# Editing a minibinder against a SnoaL-like protein from Cocleimonas

Target sequence: MSAERKIDFLYESAEQVEIAFYKAFGEGDFLLMESLFADSGVSSTHPNNSTIIGRKKVVDNWEFLLEGIPQTTINREVLSVTKAPGIEIHLVLESFVADIITGELSEVYATNVYVLQENGWRLQTQHASLPKQASFNTEFFYKDKNVMSMQMSKSLN

Starting binder: MSRKREIARLFRELIEEALKKVTTEEEAKEALKKALEKFYKEAIERGLAKDREEAEKFAEDLITYSPYFRAAIAEKIAENRKKAEQ

Predicted starting complex, target first:
Amino acid sequence: MSAERKIDFLYESAEQVEIAFYKAFGEGDFLLMESLFADSGVSSTHPNNSTIIGRKKVVDNWEFLLEGIPQTTINREVLSVTKAPGIEIHLVLESFVADIITGELSEVYATNVYVLQENGWRLQTQHASLPKQASFNTEFFYKDKNVMSMQMSKSLN
Amino acid sequence: MSRKREIARLFRELIEEALKKVTTEEEAKEALKKALEKFYKEAIERGLAKDREEAEKFAEDLITYSPYFRAAIAEKIAENRKKAEQ
């Protein structure tokens, strides 16, 4: 993958970047996803995950996710927009189907920070969190809930 | 394709194959448990993971994106239910 391919995308507004981001996320389009990020100051925090700092690490992580997770439909609603010269901050509510029988939705709050560069608008930071009562459920993948060995990993979040 | 991309793609392929015909959450749980065991074996056999612990870590990393991963599974079950009803 050529580093110069990301320069071919021109985004004229933060809104265009945001539309492209959720399209890339839902469709699993890594080339589009990679094109969105700023040259510097990049970070990403996925729900219940540690913050990833640095453009290369953030982009590599998105490639891993988009290659490894099946496509999903993301419904979004912009809850607030804050604007200043060369920067926009959007609070977005992301909704996913959580229970196919009831149609219950799972919700994620994302704060997305967009910055204006010489080559157009870019996504600099995305920070997403779960509602208070949301919890991760891995029962589909764990063979046995019997924890006999050591580890401490304690998720409070 | 990098090693990390190959591992991720292997994971998704096995998950999608496991979910092709499941129509309930219980069927999905059983199919996914089997798919995980197959993923660990295949990742090691292909040299993508050095041992089971490393393969489990890759799968855990993908699973920890809970709302996104869970939603993808729910959508697949819904699609299969629609096909079964028609």

All structures and binding changes here are computed predictions, not laboratory measurements.

## Step 1: K4Y and F11Y

In the binder's first helix, Lys4 rests on target Phe64, and Phe11 grazes target Gly68. Together, K4Y and F11Y are predicted to impair binding severely. Both tyrosines keep those partners, but other contacts go, including binder Glu16 against target Pro70. The added bulk may disturb how the helix sits.

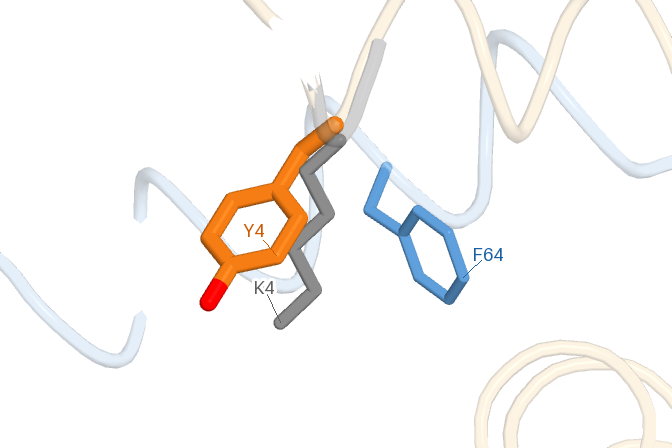
K4Y beside target Phe64, with the old side chain gray, the new one orange and target residues blue. In every panel, a dashed line is a polar contact in that particular model; the description keeps to bonds found in a majority of the models.

## Step 2: R9M and R70K

Binder Arg9 forms a salt bridge with target Glu67, while Arg70, in helix 4, lies against target Phe140. With both edits, binding is expected to stay level with the running best, so neither is kept. The pose shifts, Met9 still touches Glu67, and Lys70 only brushes target Ala98. The lost salt bridge seems dispensable, perhaps because binder Arg5 also pairs with Glu67.

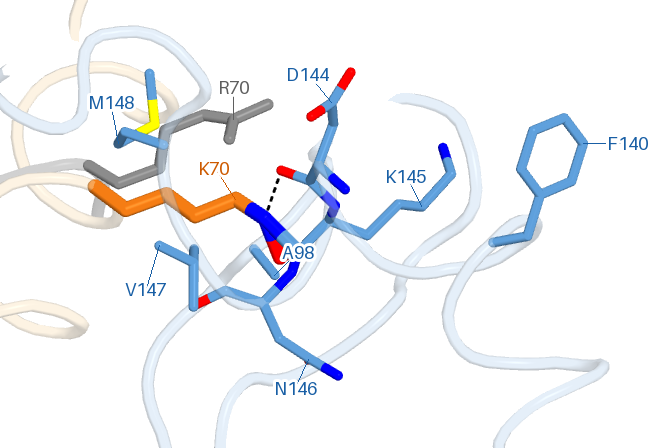
R70K with target Ala98, Phe140 and Asp144 through Met148.

## Step 3: A8V and E25L

Binder Ala8 sits against target Phe64 and Glu67, and Glu25, in helix 2, against target Phe140. The prediction for this pair is strongly unfavorable. Val8 keeps its partners and Leu25 skims target Asp99, but binder Arg12 and Glu16 lose contacts along target Gly68 to Pro70. A branched valine may prop helix 1 away, though Leu25 could also contribute.

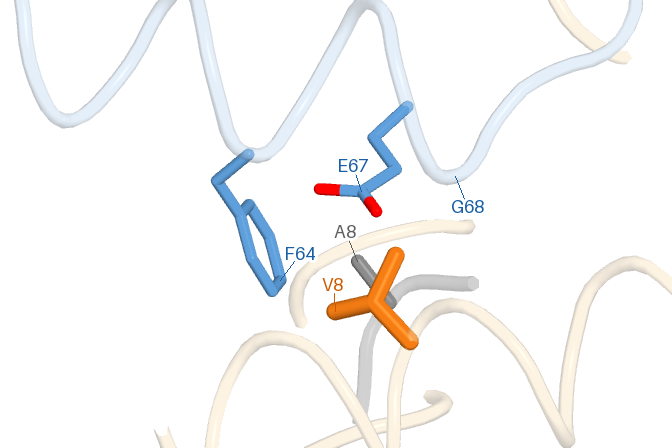
A8V with target Phe64, Glu67 and Gly68.

## Step 4: R70K and A74L

In binder helix 4, Arg70 meets target Phe140, and Ala74 hardly reaches target Val97 and Ile100. These edits are predicted to improve binding, and the variant becomes the running best. Lys70 now meets target Phe141, while Leu74 nestles against Val97, Ala98 and Ile100. Leucine filling a hydrophobic gap is the likelier cause, since R70K brought no gain in step 2, but A74L is never tested alone.

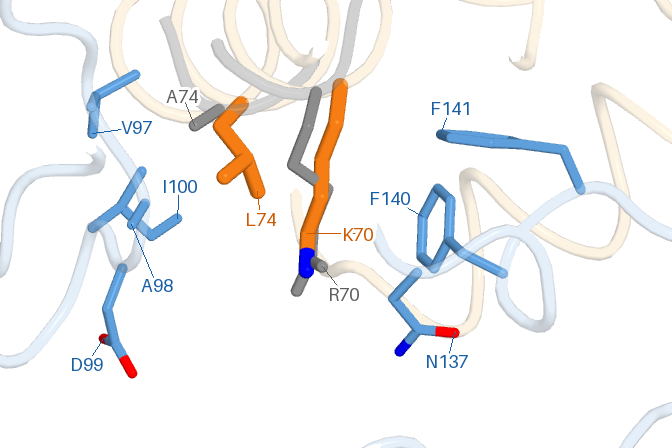
R70K and A74L with target Val97 through Ile100, Asn137, Phe140 and Phe141.

## Step 5: Y68H and A72M

Also in helix 4, Tyr68 touches target Phe25 and Phe96 and hydrogen-bonds to target Glu94; Ala72 touches target Pro70. Expected binding of the variant matches the running best, which stands. His68 loses the hydrogen bond but keeps both phenylalanines and adds target Ile69 and Thr72. Met72 also reaches Thr72, so new packing may offset the loss.

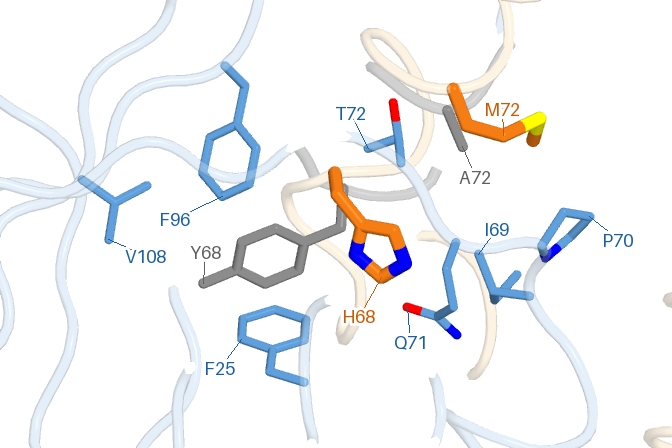
Y68H and A72M with target Phe25, Ile69 through Thr72, Phe96 and Val108.

## Step 6: K70P and A78K

Binder Lys70 leans on target Phe141, and Ala78 is at the edge of target Ile100. The modelled effect is favorable, and both edits carry forward. Pro70 settles against target Phe136, as do binder Glu25 and Leu32, while Lys78 remains marginal. Proline may steady the early part of helix 4 and offer a nonpolar face, though the two edits are not separated.

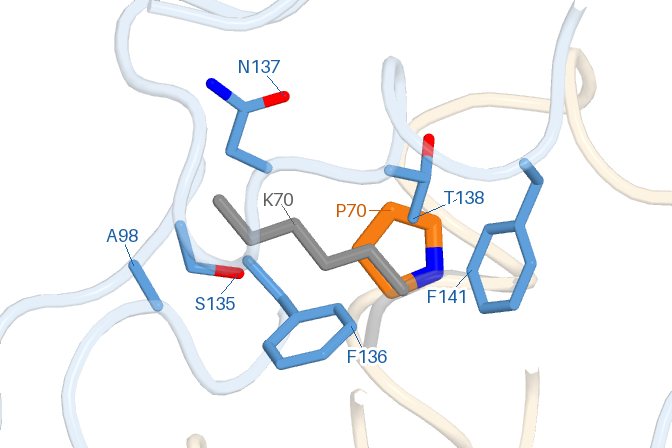
K70P with target Ala98, Ser135 through Thr138, and Phe141.

## Step 7: I73V and E75D

Binder Ile73 contacts target Phe136, and Glu75 lies along target Thr73 and Val97. Shortening both is predicted to weaken binding, so the running best stands. Val73 keeps Phe136, while Asp75 trades its packing for a hydrogen bond to the Thr73 backbone. Less buried surface at either position could explain the decline.

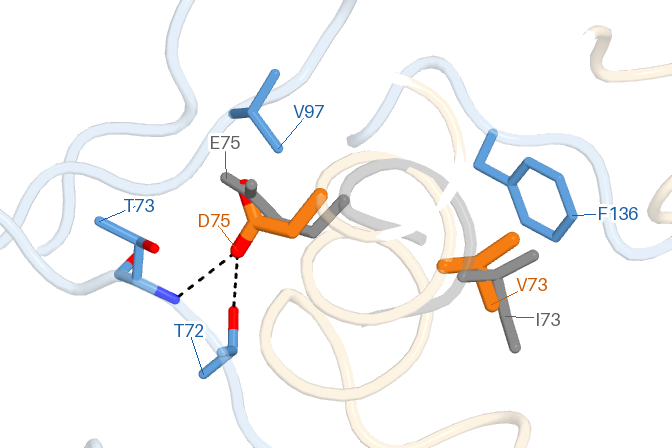
E75D and I73V with target Thr72, Thr73, Val97 and Phe136.

## Step 8: R12Y and A71W

Binder Arg12 spans target Glu67 to Pro70 and hydrogen-bonds to the backbone of Leu66 and Glu67. Binder Ala71 faces target Phe96. With these edits, binding is expected to fall far below the running best. The model finds no reliable arrangement, so new contacts are unknown. Tyrosine probably cannot reproduce arginine's backbone bonds, and tryptophan may not fit alanine's space.

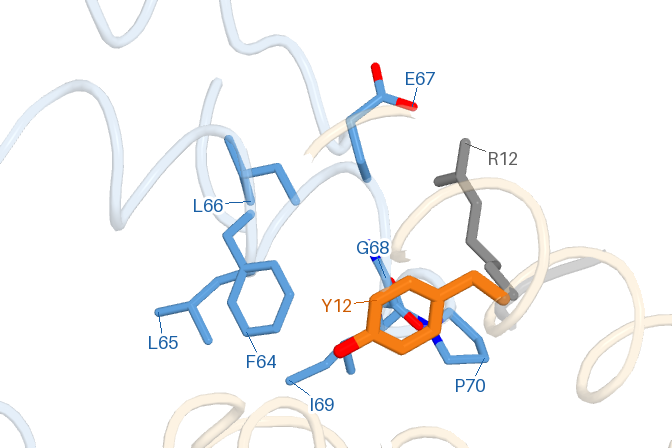
R12Y laid onto the earlier design's pose, with target Phe64 through Pro70.

## Step 9: E60N and E75D

Glu60, in binder helix 3, grazes target Tyr142, and Glu75 rests on target Thr73 and Val97. The computed effect on binding is about nil, and neither edit is kept. Asn60 contacts target Tyr142 and Val147, and Asp75 hydrogen-bonds to Thr72 and the Thr73 backbone. Either I73V drove the decline in step 7, or Asn60 compensates for Asp75 here.

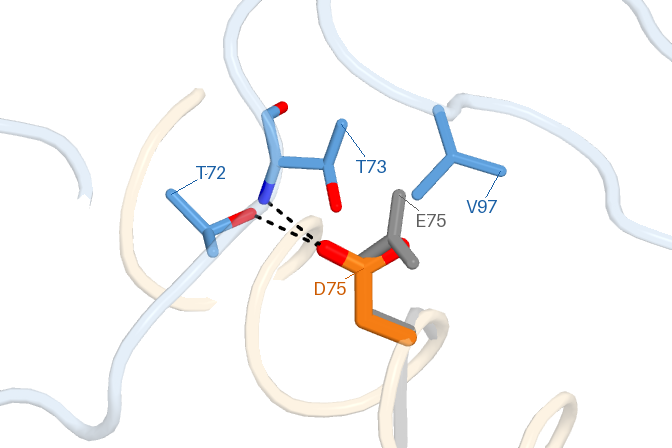
E75D with target Thr72, Thr73 and Val97.

## Step 10: I63Y and A71R

Ile63, in binder helix 3, touches target Thr138 and Phe141, while Ala71 sits on target Phe96. The pair is predicted to impair binding greatly. Tyr63 keeps only Phe141, Arg71 turns to target Val97, and the binder shifts, pulling Arg12 and Glu16 off target Pro70. As in step 8, crowding at position 71 is plausible but not isolated.

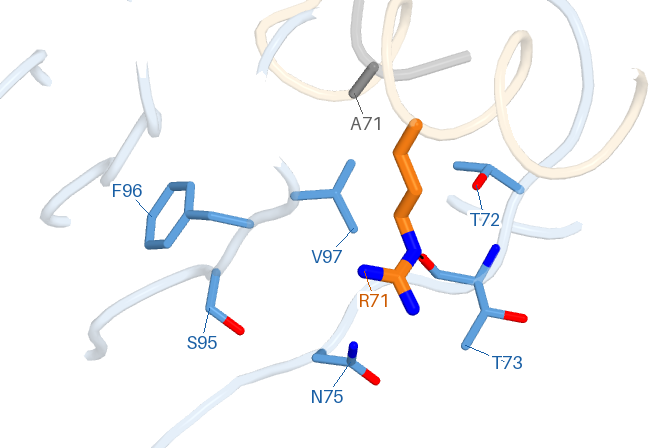
A71R with target Thr72, Thr73, Asn75 and Ser95 through Val97.

## Step 11: K4R, Y65I and A71G

Binder Lys4 and Ala71 touch target Phe64 and Phe96, respectively. Tyr65, in the loop before helix 4, contacts target His46, Asn49, Leu65 and Ile69 and hydrogen-bonds to Asn61. With all three edits, expected binding drops below the running best. Arg4 keeps Phe64, but Ile65 retains only His46 and Leu65, and Gly71 leaves Phe96. Both smaller residues probably underfill their sites.

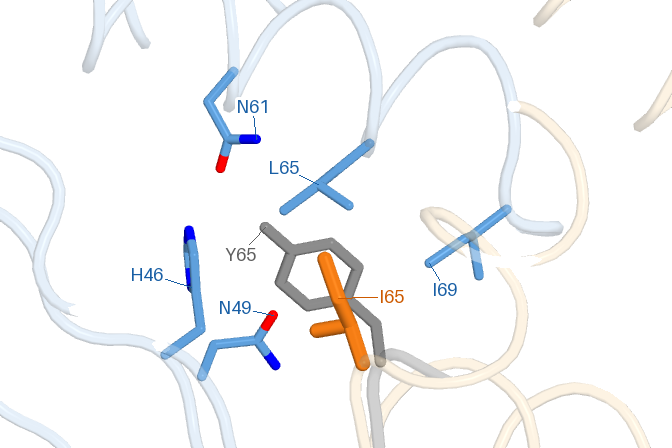
Y65I with target His46, Asn49, Asn61, Leu65 and Ile69.

## Step 12: R5Y, R9E and Y68L

Binder Arg5 forms salt bridges with target Glu63 and Glu67, and Arg9 now just skims Glu67. Binder Tyr68 sits among target Phe25, His46, Pro47 and Phe96. The prediction is highly unfavorable, and no trustworthy pose emerges. Lost salt bridges, a negative charge near Glu67 and a missing aromatic ring could each contribute.

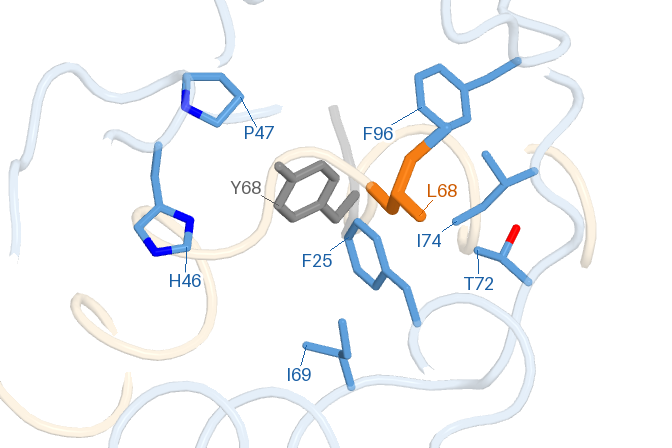
Y68L with target Phe25, His46, Pro47, Ile69, Thr72, Ile74 and Phe96.

## Step 13: A8G and L62F

Binder Ala8 meets target Phe64 and Glu67, while Leu62, in helix 3, fits against target Phe64, Gly68 and Ile69. These edits are predicted to weaken binding sharply. The model cannot place the binder with confidence. Glycine may loosen helix 1, and phenylalanine may be the wrong shape for leucine's site.

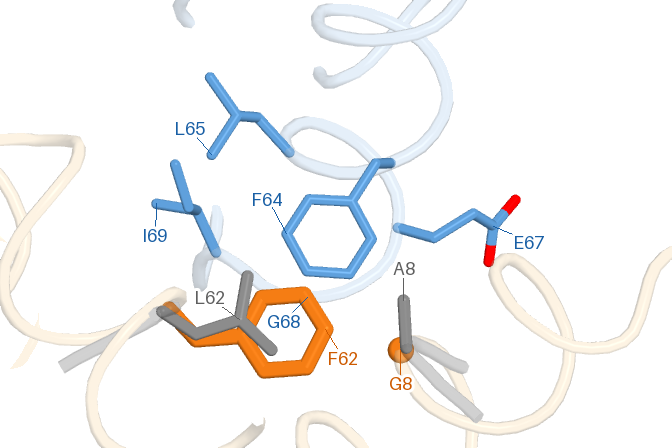
L62F and A8G with target Phe64, Leu65 and Glu67 through Ile69.

## Step 14: L62G and S66I

Binder Leu62 covers target Phe64, Gly68 and Ile69, and loop residue Ser66 lightly touches target Pro47 and Pro131. Binding of this variant is expected to fall steeply from the running best. Its placement is uncertain, but glycine would remove all of leucine's side-chain packing. Isoleucine's share is unknown.

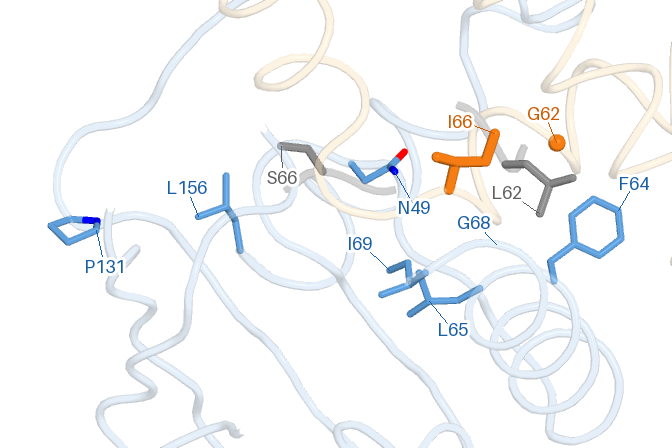
L62G and S66I with target Asn49, Phe64, Leu65, Gly68, Ile69, Pro131 and Leu156.

## Step 15: E60K, L62N and S66V

Binder Glu60 brushes target Tyr142, Leu62 occupies the patch at target Phe64 and Ile69, and Ser66 borders target Pro47 and Pro131. The computed effect is strongly unfavorable, with no dependable pose. Polar asparagine would suit that nonpolar patch poorly. Losing Leu62 is the common thread through steps 13 to 15, although it never changes alone.

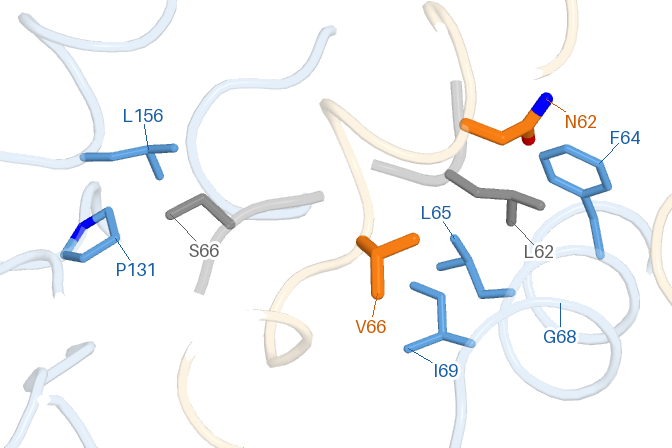
L62N and S66V laid onto the earlier design's pose, with target Phe64, Leu65, Gly68, Ile69, Pro131 and Leu156.

## Step 16: E25Y, Y65F and S66V

Binder Glu25 touches target Phe136, and Ser66 skims target Pro47 and Pro131. Binder Tyr65 lies between target His46, Asn49, Leu65 and Ile69, hydrogen-bonded to Asn61. The trio is predicted to strengthen binding and becomes the running best.

The pose shifts, and Tyr25 rests on target Ile100 and hydrogen-bonds to its backbone. Phe65 gives up both asparagines but adds target Phe25 and Trp62, and Val66 meets target Tyr142. Dropping the hydroxyl may let the ring at position 65 settle among hydrophobic residues, though any of the three edits could contribute. Valine's presence here suggests it was not the main problem in step 15.

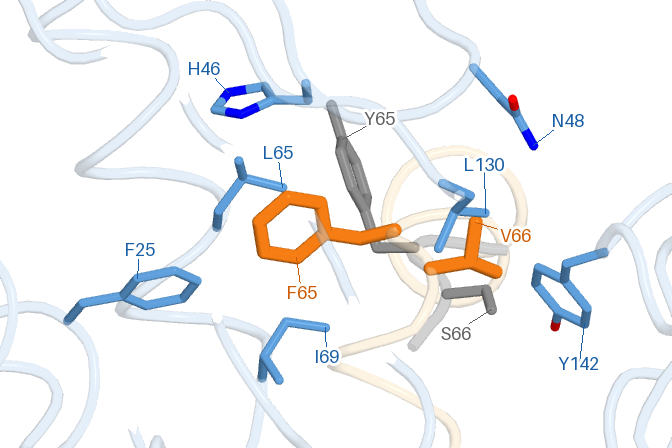
Y65F and S66V with target Phe25, His46, Asn48, Leu65, Ile69, Leu130 and Tyr142.

## Step 17: D61V and E75Y

Asp61, in binder helix 3, touches target Phe64. Binder Glu75 lies on target Thr72 and Thr73, hydrogen-bonding to the latter. With both edits, binding is expected to decrease, and the running best stands. Val61 keeps Phe64, but Tyr75 leaves the threonines for target Val97, and binder Tyr25 loses its bond to target Ile100. The missing hydrogen bonds are a plausible cause.

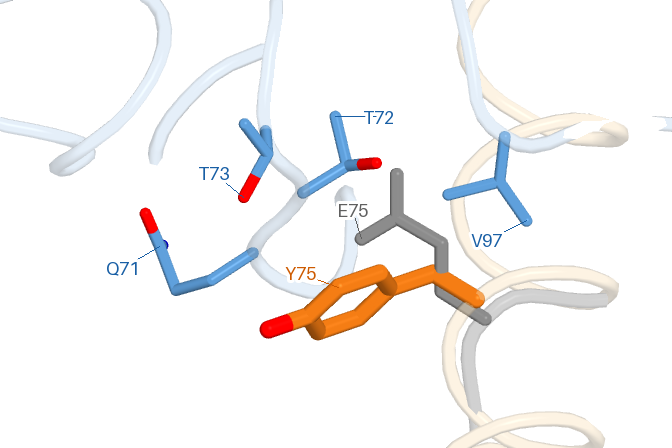
E75Y with target Gln71 through Thr73, and Val97.

## What the target wants

The best design overall comes from step 16 and carries E25Y, Y65F, S66V, R70P, A74L and A78K. Its interface is modelled with confidence, and it is predicted to bind far better than the start.

Final binder: MSRKREIARLFRELIEEALKKVTTYEEAKEALKKALEKFYKEAIERGLAKDREEAEKFAEDLITFVPYFPAAILEKIKENRKKAEQ

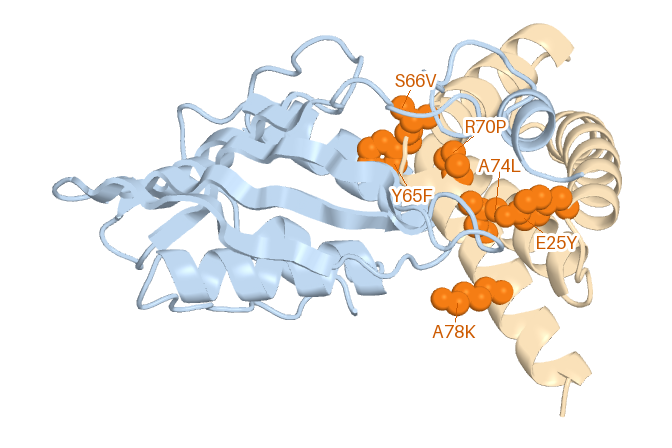
The final complex, with the target pale blue, the binder pale orange and side chains that differ from the start as orange spheres.

Because the edits came in groups, preferences at single positions are inferences. The predictions favor a hydrophobic center: binder Leu62 on target Phe64 and Ile69, and rings at binder positions 65 and 68 near target Phe25. Binder Val66 against target Tyr142, Leu74 against target Val97 and Ala98, and Tyr25 against target Ile100 extend that surface. Proline at binder position 70 also belongs to a predicted gain, though it makes no clear contact in the final pose.

Around this center, the predictions favor binder Arg5 paired with target Glu63 and Glu67, Arg12 along target Glu67 to Pro70, and an acidic side chain at position 75 bonding to target Thr73. Alanine appears to suit the close fits at binder positions 8 and 71. They argue against enlarging or removing those two side chains, replacing Leu62, losing the ring at position 65, or stripping positive charge from the face of helix 1 that meets the target's glutamates.